# Substitutions in a minibinder against a family 19 glycoside hydrolase

The target is a glycoside hydrolase family 19 protein from Novosphingobium.

Target sequence: MAALLPFGEAASLHLPQSGIDQTAARICNFVGQAAHECNRFRNMREIWGPTPAQVRYEGRADLGNTRPGDGRRYLGRGIFQLTGRANYRQIGNAIGIDLESNPELAETPDVAVQTAAFFWRTRNLNLVADKGEEDRITRLINGGTNGIADRRQLVARAKGLFL

Starting binder sequence: MSPVVVTLKFLFKVVVNPGEGSDKEEYAKNLKELKKYAEDWIKENPDSEDVDVFKEVIEKIDKHLKEL

Modelled complex:
């Protein structure tokens, strides 16, 4: 519980600005998807191998990883796995924190919730939650159905607690 | 909704949804710690209009603990 408290405090500060706290559908889908993505808030940084996928981070123009070492420097961090120099810069500018120069800040609970709320907002996930299209949220987060059974269970259990 | 109620509800949803990586002992520990957080808050804020929400969460925590 002590490790979770900073995330709860960050949620109270940052979720209202994105409207995520306004309905049970919104906050339950957010918490369920977030819990799946970051292993119940235990993992804020991907483990560097590199894996074959991580090797491909280096030099990727769509990620803006154009400088030597950028693949590792801008590895996945936070709740929804912020990845790539260009994405760190964009979100950093949007939330007013220089994440391009300080990418490790994206591992902290307060910043992780901010980057997650930005991710959620830019994909219009509140609208999808309002429509009850929960599997569509999964596809919009990861491009497919990876972990869909676990995500469904997490969302459903969270919803049962609000009624 | 007041900020502390957002925090409480967020923590409750995370704690009661432990997932595959958590064991029964960790789950129970997190429930007891959240209950103590809520009890301490009520003790410090006995006249707050949010006390009823905190009491409701404590009752739900006790139900989950009983089911262990």
């Amino acid at each position: 519980m002590a490790a979770l408290l900073p995330f709860g405090e960050a949620a109270s500060l940052h979720l209202p600005q994105s409207g995520i706290d306004q309905t049970a559908a919104r906050i339950c889908n957010f918490v369920g998807q977030a819990a799946h993505e970051c292993n119940r808030f235990r993992n804020m940084r991907e483990i560097w191998g590199p894996t074959p996928a991580q090797v491909r981070y280096e030099g990727r123009a769509d990620l803006g990883n154009t400088r030597p070492g950028d693949g590792r420097r801008y590895l996945g961090r936070g709740i929804f796995q912020l990845t790539g120099r260009a994405n760190y810069r964009q979100i950093g500018n949007a939330i007013g924190i220089d994440l391009e120069s300080n990418p490790e800040l994206a591992e902290t609970p307060d910043v992780a919730v901010q980057t997650a709320a930005f991710f959620w907002r830019t994909r219009n996930l509140n609208l999808v939650a309002d429509k009850g299209e929960e599997d569509r949220i999964t596809r919009l987060i990861n491009g497919g159905t990876n972990g869909i059974a676990d995500r469904r269970q997490l969302v459903a259990r969270a919803k049962g607690l609000f009624l | 909704m007041s900020p502390v109620v957002v925090t409480l509800k967020f923590l409750f949803k995370v704690v009661v949804n432990p997932g595959e990586g958590s064991d029964k002992e960790e789950y129970a520990k997190n429930l007891k710690e959240l209950k103590k957080y809520a009890e301490d808050w009520i003790k410090e804020n006995p006249d707050s209009e949010d006390v009823d929400v905190f009491k409701e969460v404590i009752e739900k925590i006790d139900k989950h603990l009983k089911e262990l």

All structures and binding outcomes here are computed predictions, not laboratory measurements.

## Step 1: V14->L/S22->A

Would the V14->L/S22->A binder be predicted to bind less well than the starting design?

Result: Yes, less well. In helix 1, binder V14 rests against target L4 and F41, while the binder's loop residue S22 hydrogen-bonds to target R42. The variant cannot be placed reliably, and either leucine's bulk or the missing hydroxyl could be responsible. The starting sequence remains the working design.

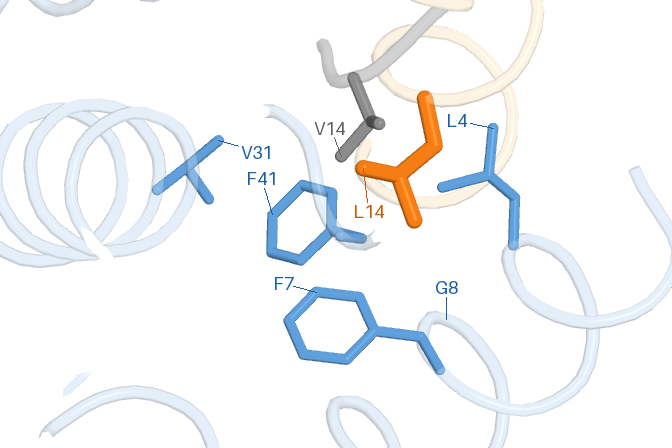
V14->L near target L4 and F41, with the old side chain gray, the new one orange and target residues blue. These views use one predicted model apiece and draw its polar contacts as dashes; some don't hold up in repeat predictions, and the text doesn't count them.

## Step 2: F12->Y/H64->I

Does F12->Y/H64->I hurt or help predicted binding?

Result: It hurts, and the pair is dropped. Binder F12 in helix 1 lies against target L161, and binder H64 in helix 3 only grazes target R157 and L161. The variant's position is uncertain, and the two effects cannot be separated.

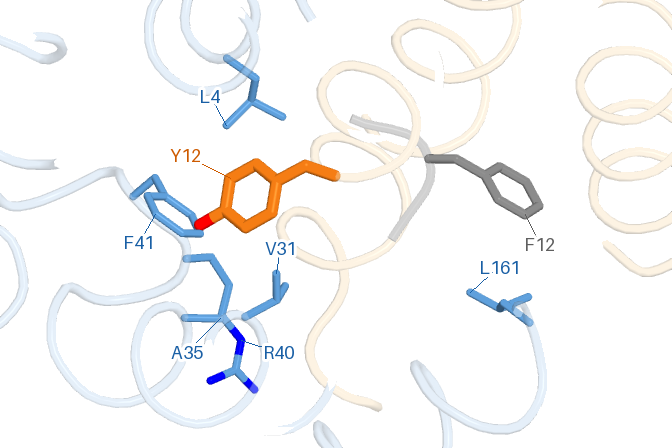
F12->Y overlaid on the earlier pose, with target residues including L161.

## Step 3: F10->Q/N30->A

Will F10->Q/N30->A let the modelled binder engage the target more strongly?

Result: No, less strongly, so neither is kept. Binder F10 in helix 1 sits among target F7, G8, A11, V31 and F41, while binder N30 in helix 2 hydrogen-bonds to the target's M1 backbone. Polar glutamine probably suits that greasy patch poorly, but no dependable structure emerges, and either substitution may contribute.

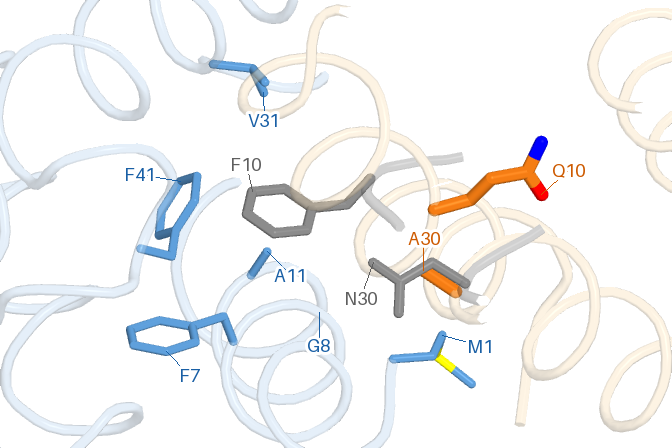
F10->Q/N30->A overlaid on the earlier pose, with target M1, F7, V31 and F41.

## Step 4: F10->V

Does F10->V damage predicted binding?

Result: It does; binding suffers, and binder F10 stays. Valine is hydrophobic but probably too short to fill the ring's place between target F7, V31 and F41, though its own contacts are unresolved.

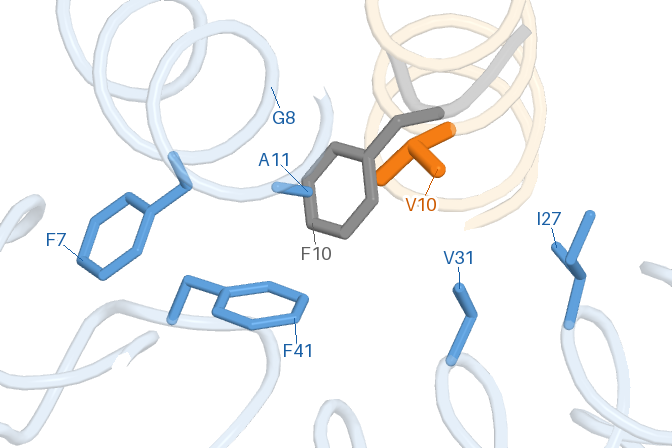
F10->V among target F7, A11, V31 and F41.

## Step 5: F10->L

Tighter or looser predicted binding after F10->L?

Result: Looser, with no trustworthy placement, so binder F10 stays again. Since leucine also falls short, this patch seems to need a broad aromatic ring as well as hydrophobicity.

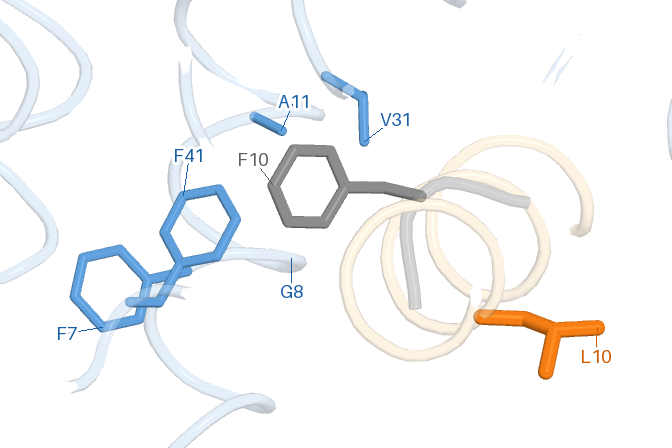
F10->L overlaid on the earlier pose, with target F7, V31 and F41.

## Step 6: V6->I

Would the V6->I variant be expected to bind less well than the working design?

Result: No, it is predicted to bind better, and it becomes the working design. In helix 1, both valine and isoleucine touch target S12. The extra methyl group may cover that surface more fully.

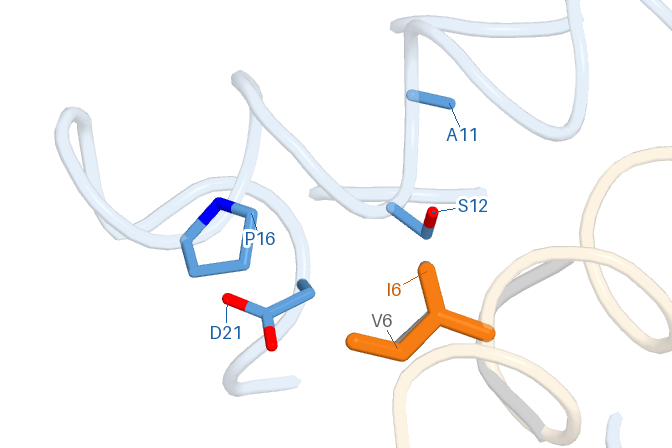
V6->I beside target A11, S12, P16 and D21.

## Step 7: L11->Y

Is L11->Y predicted to hurt or help binding?

Result: It hurts greatly and is set aside. Binder L11 in helix 1 nestles against target M1, L4, L5 and G8. The larger tyrosine may be hard to accommodate in this design, but there is no reliable model to show why.

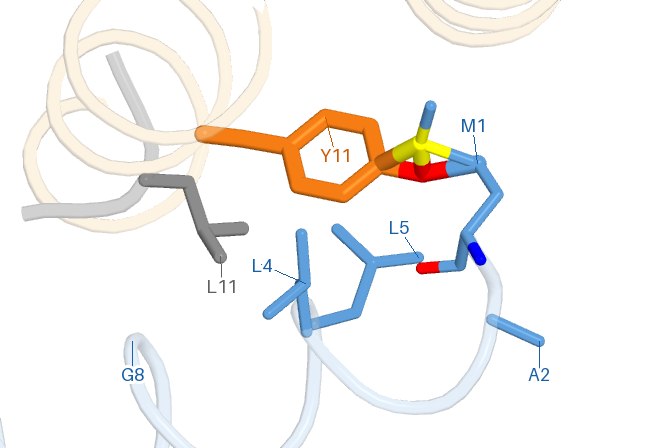
L11->Y near target M1, L4, L5 and G8.

## Step 8: E33->H/E56->D

Will E33->H/E56->D strengthen the binder's predicted hold on the target?

Result: No, it weakens it sharply, and both are discarded. Binder E33 in helix 2 touches target M1 and hydrogen-bonds to its backbone; binder E56 in helix 3 leans on target L163. Either contact might need glutamate's reach, but the variant's geometry is uncertain.

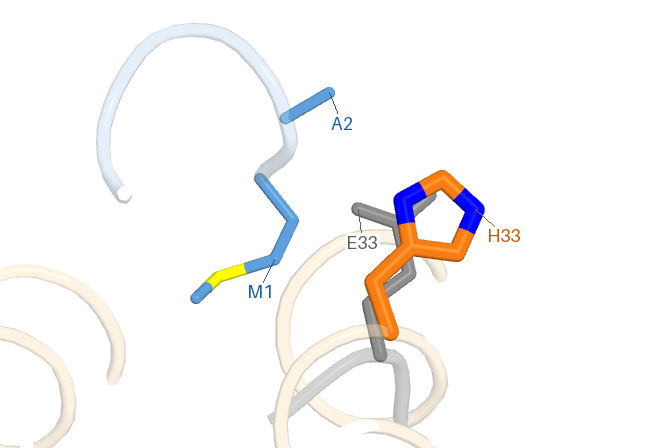
E33->H beside target M1 and A2.

## Step 9: P3->L

Is P3->L expected to damage binding?

Result: It is; predicted binding suffers, so proline stays. Binder P3, at the start of helix 1, only brushes target S12, and the variant has no dependable placement. The contacts do not explain this loss.

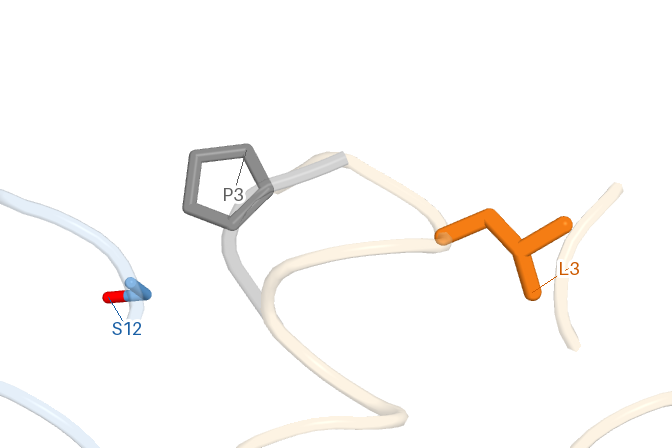
P3->L overlaid on the earlier pose, near target S12.

## Step 10: K13->M

Is modelled binding tighter or looser after K13->M?

Result: Much tighter, and the substitution joins the working design. Binder K13 in helix 1 meets target C28 and A158. Methionine keeps those contacts and adds target I27, V31, L161 and F162. A flexible, uncharged side chain probably fills this hydrophobic pocket without the cost of burying lysine's charge.

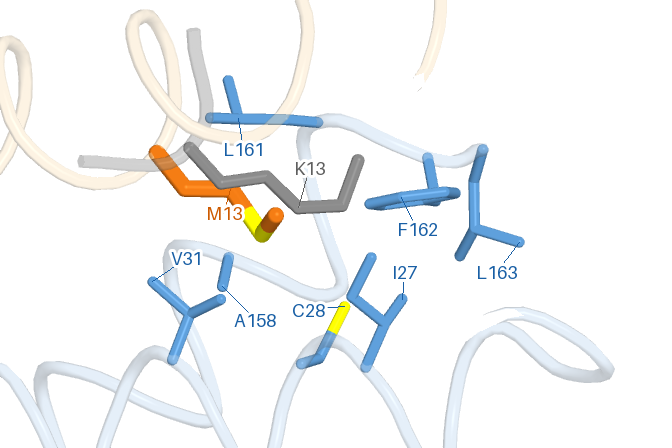
K13->M among target I27, C28, V31, A158, L161 and F162.

## Step 11: L11->Y

Would L11->Y, now alongside binder M13, be predicted to bind less well than the working design?

Result: No, about as well, and it is not adopted here. Tyrosine retains target L4 and L5 but loses target M1. Only K13->M distinguishes this from step 7, suggesting that a better anchored helix tolerates an otherwise costly substitution.

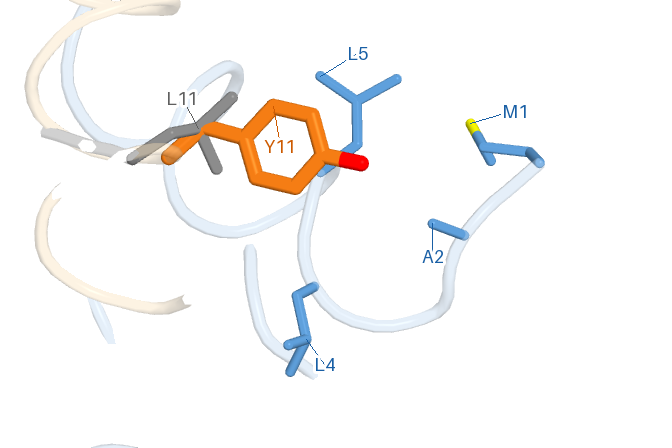
L11->Y beside target M1, L4 and L5.

## Step 12: N17->H

Does N17->H hurt or help computed binding?

Result: It hurts badly, so binder N17 stays in helix 1. Histidine keeps the backbone hydrogen bond to target R40 and the contacts with target L154 and R157, even adding a hydrogen bond to R157. However, binder M13 loses target C28 and F162. Those losses also occur harmlessly in step 11, so the contacts leave the penalty unexplained.

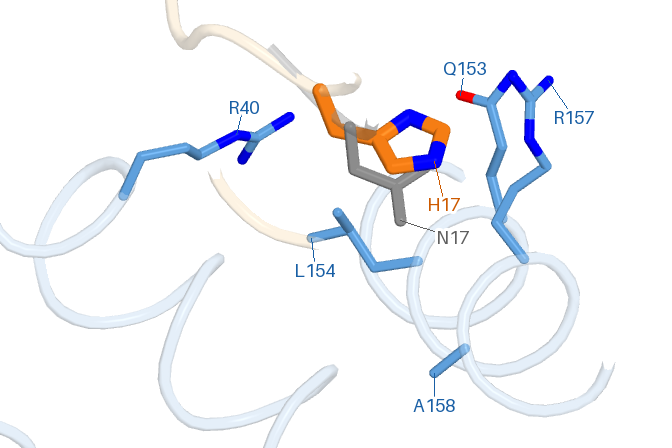
N17->H near target R40, L154 and R157.

## Step 13: N30->E

Will N30->E let the binder engage more strongly in the prediction?

Result: No, about as strongly, and the working design is unchanged. Glutamate preserves the hydrogen bond to the target's M1 backbone and also lies against that residue. Extra contact with a possibly mobile chain end may be worth little.

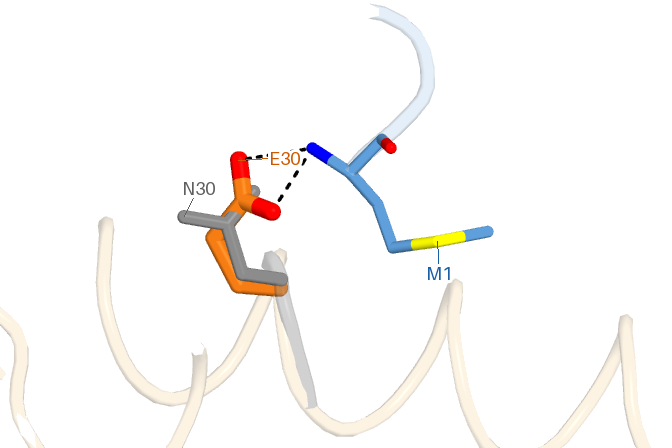
N30->E beside target M1.

## Step 14: N17->H/G19->A

Does N17->H/G19->A damage modelled binding?

Result: It does, severely, and the pair is dropped. Binder H17 again adds a hydrogen bond to target R157. Binder G19 in helix 1 hardly reaches target R40, whereas alanine touches target R42. Histidine alone carries a large penalty, so it is the likely cause, and alanine does not rescue it.

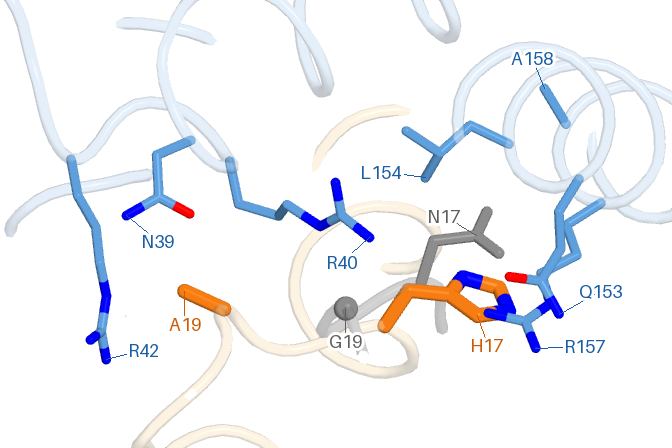
N17->H/G19->A near target R40, R42, L154 and R157.

## Step 15: E26->M

Tighter or looser computed binding after E26->M?

Result: Looser, so glutamate stays. Binder E26 in helix 2 forms a salt bridge with target R42, while methionine finds no lasting partner. Removing a negative charge near that arginine plausibly explains the loss.

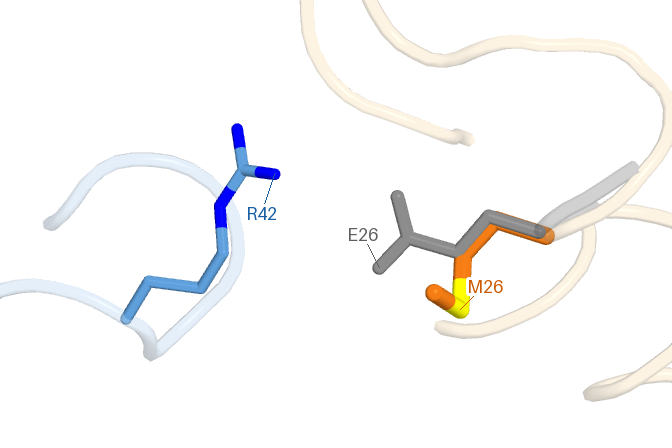
E26->M near target R42.

## Step 16: F12->L/E26->D

Would the F12->L/E26->D variant be expected to bind less well than the working design?

Result: No, about as well, and it is not carried forward. Leucine preserves the contact with target L161, but aspartate loses the salt bridge to target R42. Read with step 15, this suggests that negative charge matters more than the bridge itself, although the paired substitutions could offset each other.

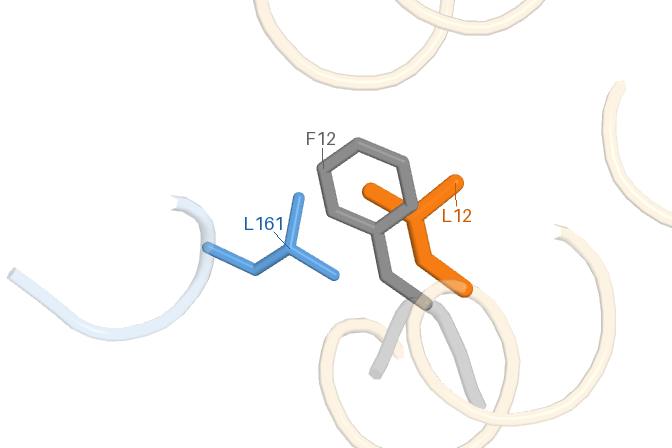
F12->L against target L161.

## Step 17: I6->Y

Is I6->Y expected to hurt or help binding?

Result: It hurts greatly, and isoleucine stays. Binder I6 touches target A11, S12, P16 and D21; tyrosine trades the last two for target I27 and F162. Binder F10 also loses target A11, so the bulky ring may disturb neighbouring packing.

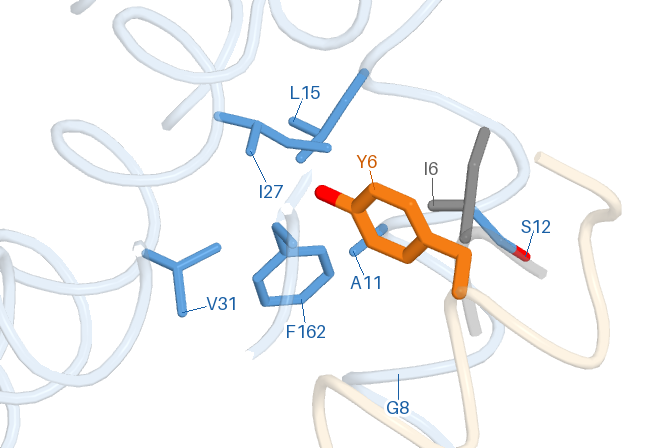
I6->Y among target A11, S12, I27 and F162.

## Step 18: L11->Y/P18->Y

Will L11->Y/P18->Y let the modelled binder engage the target more strongly?

Result: Yes, more strongly, and both are kept. Binder Y11 again retains target L4 and L5. Binder P18, late in helix 1, only skims target R40 and R42, whereas tyrosine spreads over target A2, L4, F41 and R42 and makes a backbone hydrogen bond to R42. Because L11->Y alone is neutral in step 11, this added coverage probably supplies the gain.

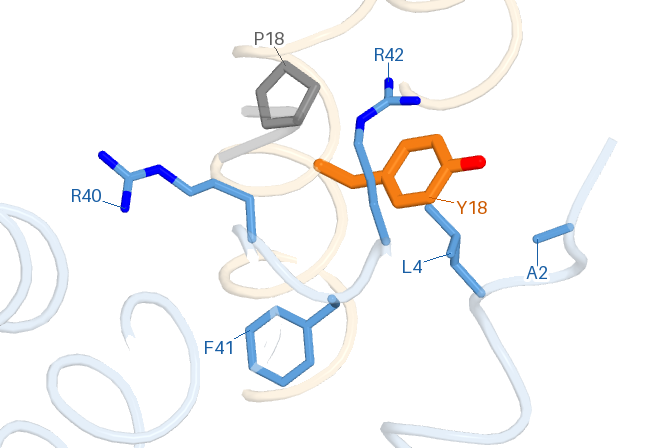
P18->Y with the old binder overlaid on the new pose, near target A2, L4, F41 and R42.

## The resulting design

The best design carries V6->I/L11->Y/K13->M/P18->Y and is predicted to bind far better than the start.

Final sequence: MSPVVITLKFYFMVVVNYGEGSDKEEYAKNLKELKKYAEDWIKENPDSEDVDVFKEVIEKIDKHLKEL

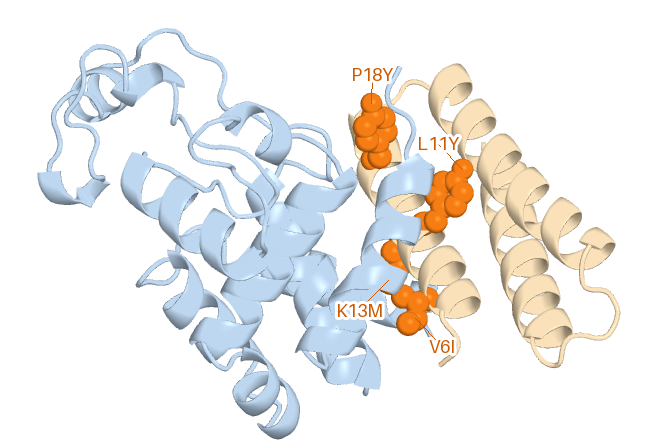
The final complex, with the target pale blue, the binder pale orange and the side chains that differ from the start as orange spheres.

## What this target wants from a binder

The predictions favor an interface carried by a largely hydrophobic face of binder helix 1. They prefer isoleucine at 6 beside target A11 and S12, phenylalanine at 10 against target F7 and V31, and methionine at 13 against target V31, A158, L161 and F162. Tyrosine at 18, tested only with binder Y11, appears to extend this face over target L4, F41 and R42. At the polar edge, they favor keeping asparagine at 17 near target R40 and R157, and probably an acidic residue at 26 near target R42.

They disfavor shrinking binder F10, leaving lysine at 13, or introducing leucine at 3, tyrosine at 6, histidine at 17 or methionine at 26. Tyrosine at binder position 11 is tolerated only in the designs carrying M13, so a substitution's predicted value can depend on the rest of the helix.